The target was the periplasmic mercury ion-binding protein of Pseudomonadota, which captures mercury with a pair of cysteines. Its site consisted mainly of one helical face and the neighbouring loops, and the binder was a nanobody.

Target sequence: MKKLFAALALAAVAPAWAAMQTVTLSVPGMTCETCPITVKHALSKVDGVSKTEVSFEKRQAVVTFDDAKTSVQKLIKATEDAGYPSSVKH

Starting nanobody: QWQLVESGGGLVQAGGSLRLSCTASGFTFDTYLMGWYRQTAGNEREWVAFIDGDDMTIYADSVKGRFTISRDNAKNTVYLQMNSLKPEDTAVYYCAAFEYNPRRPRAELRYWGQGTPVTVSS

This is the structural model for those sequences.
């Protein structure tokens, strides 16, 4: 008696590419050399942020994030709450 | 009384590596923002890298990817690993300690070291 195997074509359900986005924030209030570490700290603690690059010289932060977990508005809120209002650089 | 003592400076050829150490005493090292500055002749000291009490780091654009700051709180020591050195990295390197609290908008400089000279030859 032969076993019939139904071919179960369960494709791997999650080709879950994280929908990683990158935003550049202008942070003009970083006027001291140690100011960027506060900004980096605030952004890096946001759930869904995978990379934060802060430049004192350019007064900007480049943030890579999962748009399913967070948003540009939440990133701006995080820097504002740390005392460093920011905006999207176009 | 406080003390910051740098060591590990010297002469190295371009492309080489050097590791600086800064050992602290007389203050609560674990809570301080620690950093490295450097100074070339005729110029003001410029920042190189900072590390806070939670090991969050930042780097000057000119050293990103080549220099790494780290700390060992059990030894009250901060390190600067300098790789791929260029003649432009020739300077006196200074350790600095900033009183830092995440609830405050700015760290305040409290202490400097005496400096350790680094020469990178071509």
């Amino acid at each position: 008696m032969k076993k019939l195997f139904a071919a179960l074509a369960l494709a791997a359900v999650a080709p879950a590419w994280a929908a990683m986005q990158t935003v550049t924030l202008s942070v003009p209030g970083m006027t001291c050399e140690t100011c960027p570490i506060t900004v980096k700290h605030a952004l890096s603690k946001v759930d869904g942020v995978s990379k934060t690059e802060v430049s004192f010289e350019k007064r900007q932060a480049v943030v890579t994030f999962d748009d399913a977990k967070t948003s540009v508005q939440k990133l701006i809120k995080a820097t504002e709450d740390a005392g460093y209002p920011s905006s999207v650089k176009h | 009384q406080w003390q910051l003592v740098e060591s590990g400076g010297g002469l190295v050829q371009a492309g080489g590596s050097l590791r600086l150490s800064c050992t602290a005493s007389g203050f609560t090292f674990d809570t301080y923002l620690m950093g490295w500055y450097r100074q070339t002749a005729g110029n003001e000291r410029e920042w190189v890298a900072f590390i806070d009490g939670d090991d969050m780091t930042i780097y000057a654009d000119s050293v990103k990817g080549r220099f790494t700051i780290s700390r060992d709180n059990a030894k009250n020591t901060v390190y600067l690993q300098m790789n791929s050195l260029k003649p432009e990295d020739t300077a006196v390197y200074y350790c600095a300690a900033f009183e830092y609290n995440p609830r405050r908008p700015r760290a305040e400089l409290r202490y400097w070291g005496q400096g350790t000279p680094v020469t990178v030859s071509s």

All structures and shifts in binding described here came from computation, with nothing measured experimentally. Residues were numbered sequentially along each chain, without an antibody numbering scheme. Each design was compared with the parent sequence, meaning the best so far, and a substitution was carried forward only where stated.

The first design, p.Phe50Tyr in CDR2, was expected to be a weaker binder. Either ring lay against target Glu33 and Thr34. The added hydroxyl made no hydrogen bond to the target, so it may have been partly buried without compensation.

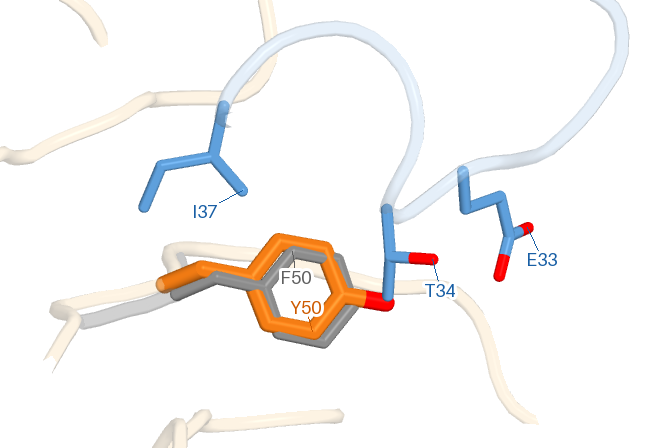
The p.Phe50Tyr substitution, with the old side chain in gray, the new one in orange, and target Glu33, Thr34 and Ile37 in blue. Each close-up shows one of several predicted models, with close polar atoms joined by dashes; the text counts only contacts that most of the models share.

Also in CDR2, p.Ile58Tyr left predicted affinity about the same. Tyrosine kept isoleucine's contacts with target Pro36 and Ile37 and added hydrogen bonds to the backbone of target Val54 and Phe56. The binder's framework residues Trp47 and Asp61 lost contacts, however, which perhaps cancelled the gain.

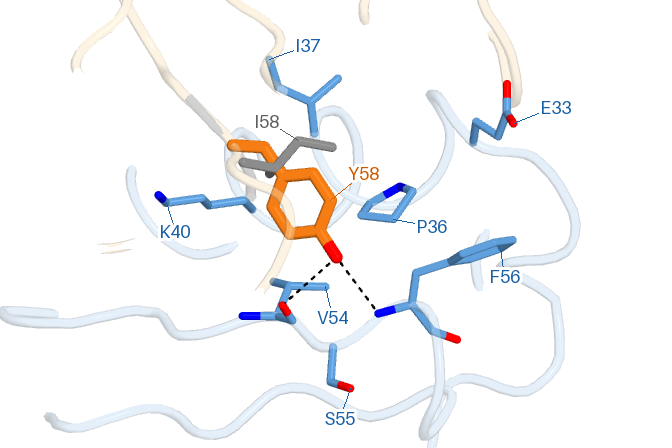
The p.Ile58Tyr substitution beside target Pro36, Ile37, Val54 and Phe56.

The CDR2 substitution p.Met56Gln was predicted to destabilize the complex. Methionine had rested against target Lys40 and His41, whereas glutamine left them to hydrogen-bond with target Ser44. A surface hydrogen bond competes with water, and this one probably could not repay the lost packing.

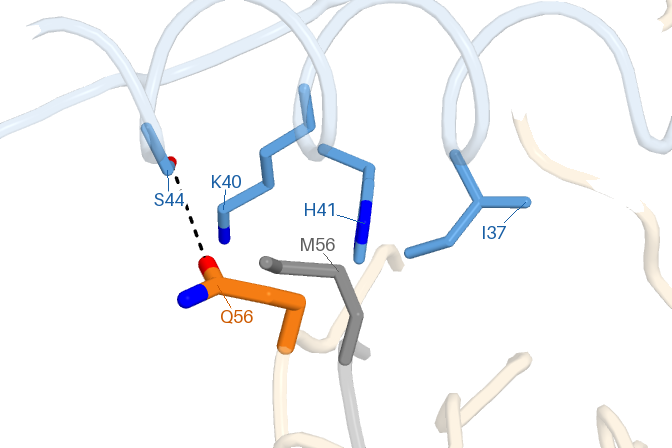
Target Lys40, His41 and Ser44 around p.Met56Gln.

At the same position, p.Met56Trp was expected to reduce affinity. Tryptophan retained methionine's partners, reached target Ile37 and Ser44, and hydrogen-bonded to target His41. These richer contacts did not explain the result, though the large indole may have fitted awkwardly.

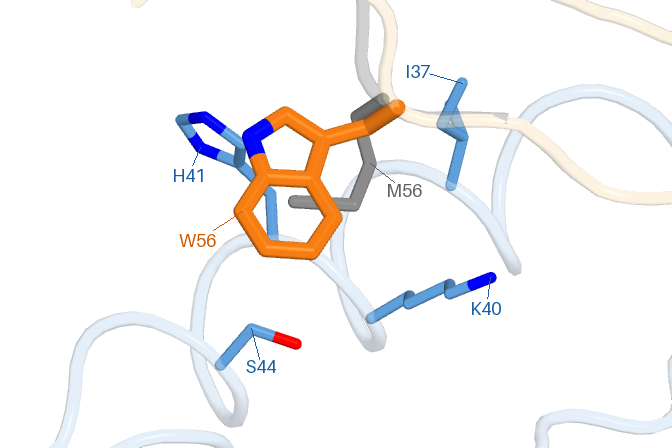
The p.Met56Trp substitution with target Ile37, Lys40, His41 and Ser44.

With p.Met56Tyr, the nanobody was about as likely to bind as the parent sequence, by the model. The ring kept target His41 and exchanged Lys40 for Ser44 and Lys45 farther along the helix, apparently an even trade.

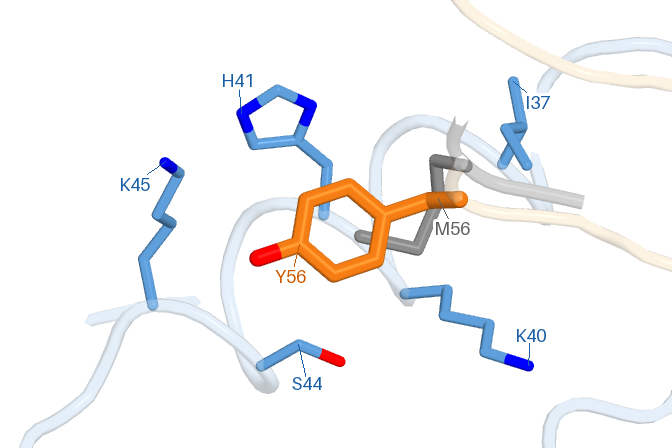
The p.Met56Tyr substitution near target Lys40, His41, Ser44 and Lys45.

In CDR1, p.Leu33Asp was expected to hurt. Leucine had covered target Thr34 and Ile37, while aspartate held no lasting contact. A short, charged side chain was presumably a poor partner for the methyl groups of this patch.

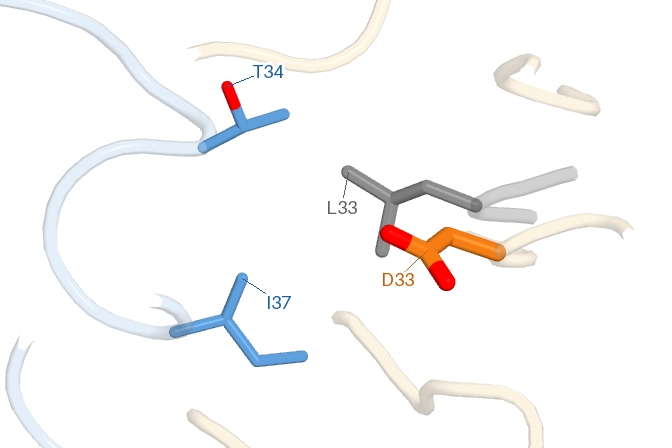
Target Thr34 and Ile37 beside p.Leu33Asp.

The design carrying p.Ile58Asp was expected to be neither stronger nor weaker. Aspartate still touched target Ile37 but gave up Pro36. Elsewhere, binder Asp61 no longer sat near the like charge of target Glu57, a relief that may have offset the lost contacts.

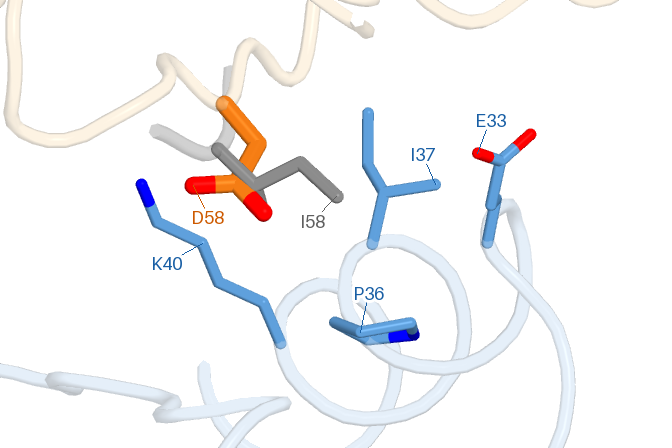
The p.Ile58Asp substitution with target Glu33, Pro36, Ile37 and Lys40.

In CDR3, p.Tyr100Asp had no clear effect on predicted binding. Neither residue engaged the target steadily, which probably explained why so different a side chain was tolerated.

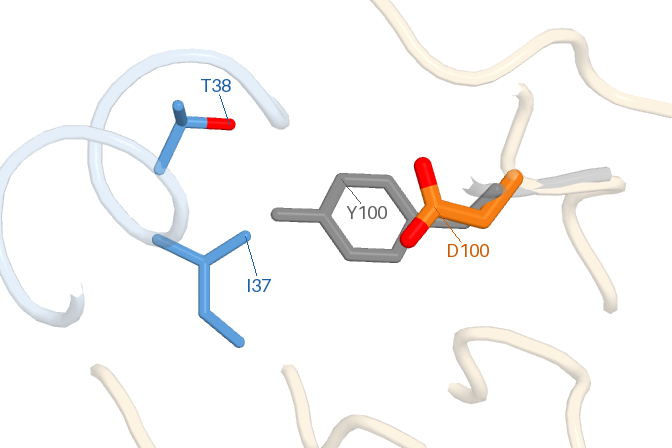
The p.Tyr100Asp substitution and target Ile37 and Thr38.

Another CDR3 substitution, p.Pro105Ile, was predicted to leave the complex about as stable as before. Proline only grazed target Thr38; isoleucine formed a backbone hydrogen bond with it and leaned on target Tyr84. Losing proline's rigidity may have cost as much as these contacts gave.

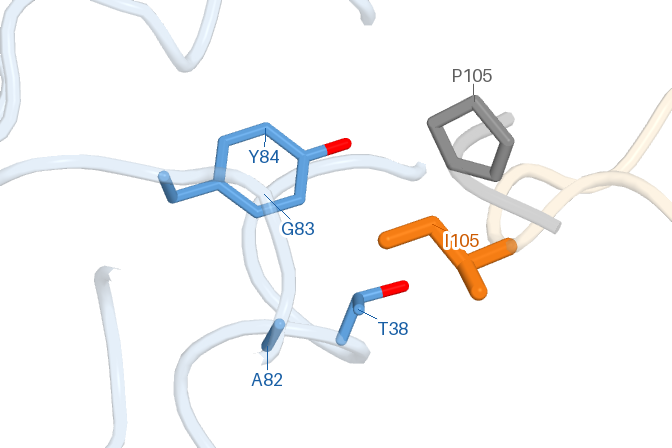
Target Thr38 and Tyr84 near p.Pro105Ile.

Back in CDR2, p.Ile51Arg was expected neither to help nor to hurt. Isoleucine had merely brushed target Ile37, and arginine found no stable partner. A residue can belong to a binding loop yet contribute little to the interface.

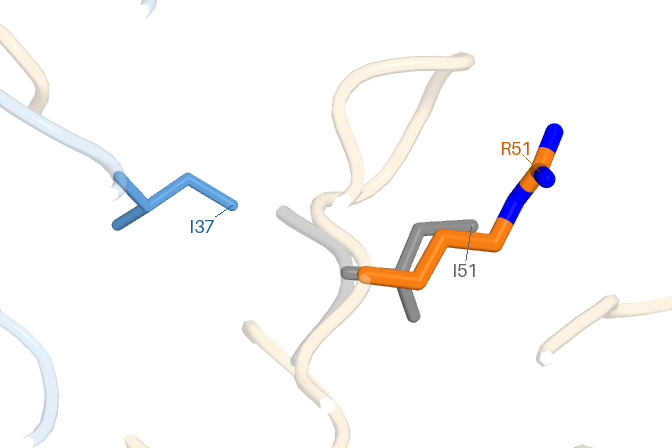
The p.Ile51Arg substitution and target Ile37.

The substitution p.Met56Ile was expected to enhance affinity, and this design became the parent sequence. Isoleucine met target Lys40 and His41 just as methionine had, so the partners alone did not explain the gain. Being branched and less flexible, it may have surrendered less freedom on settling against the lysine's hydrocarbon stem and the histidine ring.

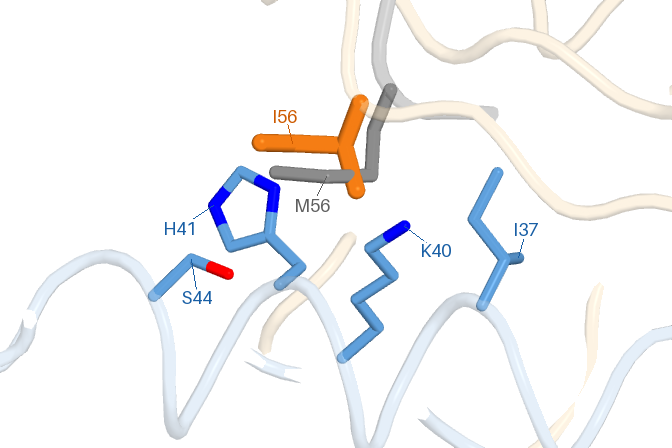
The p.Met56Ile substitution beside target Lys40 and His41.

On this background, p.Ile58Phe made little difference to predicted affinity. Isoleucine now touched target Pro36, Ile37 and Val54, and phenylalanine did the same. As with tyrosine, extra aromatic bulk seemed to fit without adding anything.

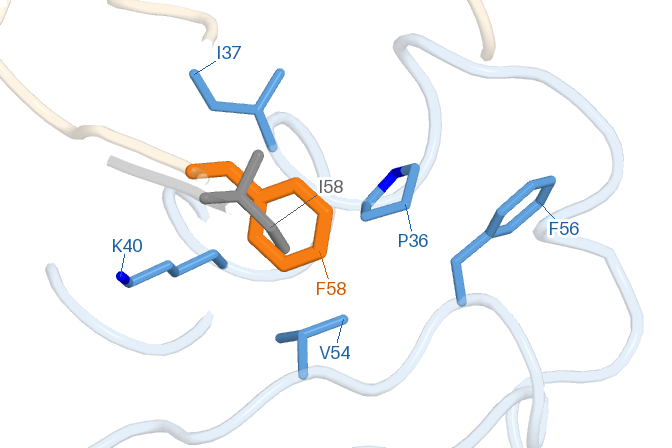
Target Pro36, Ile37 and Val54 around p.Ile58Phe.

By the model, p.Thr57Gln in CDR2 made the nanobody less likely to bind. The backbone hydrogen bond to target Lys40 survived, leaving no explanation in the contacts. Threonine's branched side chain favors an extended backbone and may have helped hold this segment in place.

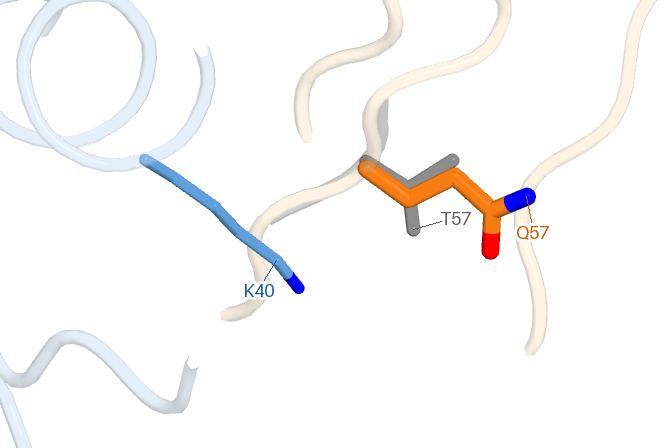
The p.Thr57Gln substitution next to target Lys40.

The p.Leu33Gly design was expected to be a far weaker binder. Removing the side chain abolished leucine's contacts with target Thr34 and Ile37. This probably left a hollow in the interface, and glycine may also have loosened CDR1.

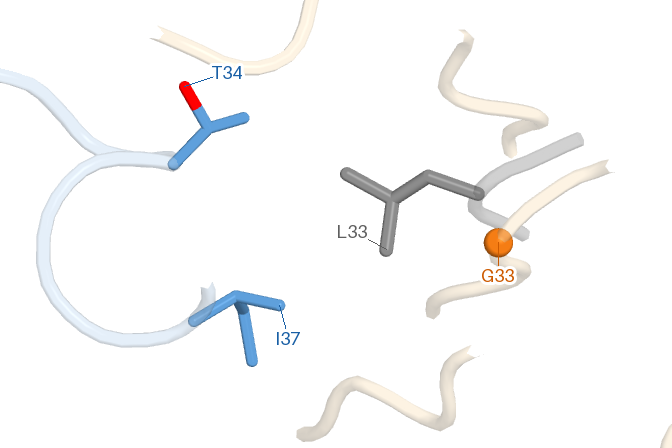
The p.Leu33Gly substitution with target Thr34 and Ile37.

Tried again with binder Ile56 in place, p.Pro105Ile left predicted binding essentially unchanged. Here proline lay against target Tyr84 and made a backbone hydrogen bond to it. Isoleucine spread over target Ala82, Gly83 and Tyr84 but lost that bond, and the effects seemingly balanced.

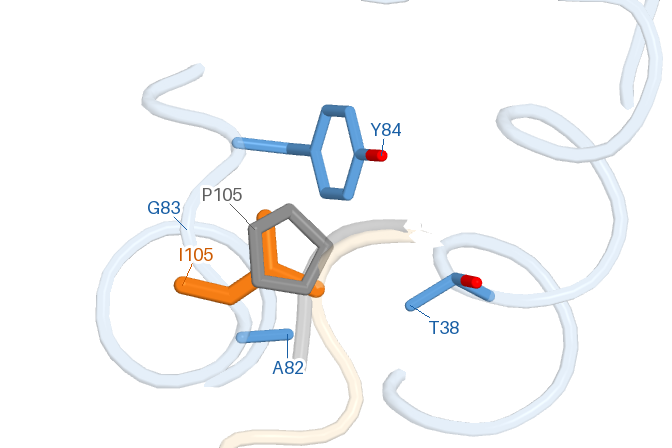
Target Ala82, Gly83 and Tyr84 beside p.Pro105Ile.

Farther along CDR3, p.Ala107Tyr was predicted to stabilize the complex, and it joined Ile56 in the parent sequence. Alanine had simply touched target Thr34, whereas tyrosine both touched it and formed a backbone hydrogen bond with it. That bond had also appeared with alanine in some designs that did not improve, so the ring's broader surface probably contributed.

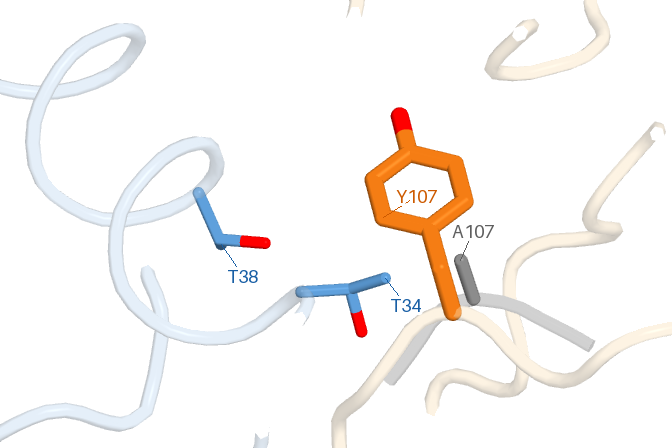
The p.Ala107Tyr substitution near target Thr34 and Thr38.

Next, p.Leu33Phe was expected to reduce affinity sharply. The ring kept target Ile37 but traded Thr34 for His41, while binder Asp54 lost its own contact with that histidine. Aspartate, glycine and phenylalanine had all given up target Thr34, suggesting that leucine's shape mattered as well as its hydrophobicity.

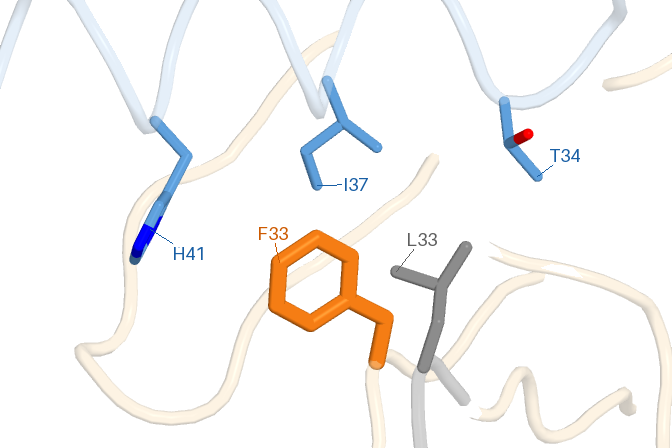
Target Thr34, Ile37 and His41 around p.Leu33Phe.

Repeated in the parent sequence carrying Ile56 and Tyr107, p.Ile58Asp was expected to help and was kept. Aspartate relinquished isoleucine's contacts with target Pro36 and Ile37 and formed a salt bridge with target Lys40, while binder Phe50 picked up Ile37. The earlier, neutral attempt had lacked this charge pairing, which plausibly accounted for the difference. The value of a substitution can depend on the sequence around it.

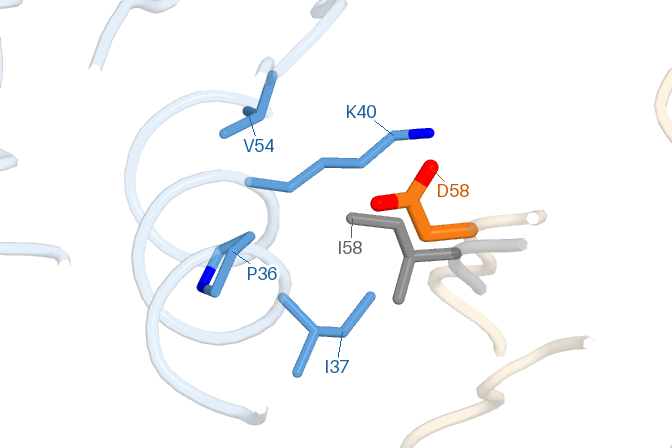
The p.Ile58Asp substitution with target Pro36, Ile37, Lys40 and Val54.

In CDR3, p.Phe98Tyr was predicted to destabilize the complex. The ring stayed against target Thr34 and gained a hydrogen bond to target Glu33, but binder Pro105 lost its backbone bond to target Tyr84. That loss, or the cost of stripping water from the hydroxyl, may have outweighed the new bond.

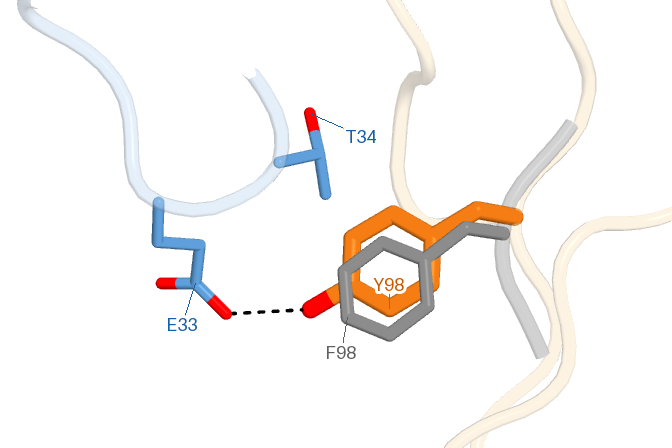
Target Glu33 and Thr34 beside p.Phe98Tyr.

The best design of the series combined p.Met56Ile, p.Ile58Asp and p.Ala107Tyr. It was expected to be a far stronger binder than the starting nanobody, and its interface was modelled with confidence.

Final sequence: QWQLVESGGGLVQAGGSLRLSCTASGFTFDTYLMGWYRQTAGNEREWVAFIDGDDITDYADSVKGRFTISRDNAKNTVYLQMNSLKPEDTAVYYCAAFEYNPRRPRYELRYWGQGTPVTVSS

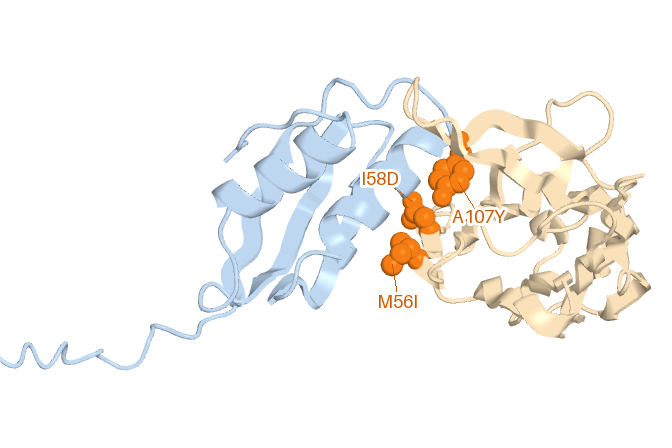
The whole final complex, with the target in pale blue, the binder in pale orange, and binder Ile56, Asp58 and Tyr107 as orange spheres.

Overall, the predictions favored a closely fitted, largely nonpolar cover over target Thr34 and Ile37. The binder supplied it with leucine at position 33, phenylalanines at 50 and 98, and tyrosine at 107. Target Lys40 was best served by complementary partners in CDR2: compact, nonpolar Ile56 alongside it, the backbone of Thr57 for hydrogen bonding, and, with the other retained substitutions present, acidic Asp58 for its charge. Around these, the final model paired binder Tyr37 with target Glu33, binder Asp52 with target His41, and binder Asp54 with target Lys45, although no design varied those positions.

The predictions weighed most heavily against removing the side chain of binder Leu33 or enlarging it to a ring. They also disfavored aspartate there, hydroxyls on the rings at 50 and 98, glutamine or tryptophan at 56, and glutamine at 57. The substitutions tried at binder positions 51, 100 and 105 mattered little. An extra hydrogen bond alone was no reliable route to better predicted affinity, which seemed to depend more on matching shape and a well-placed charge.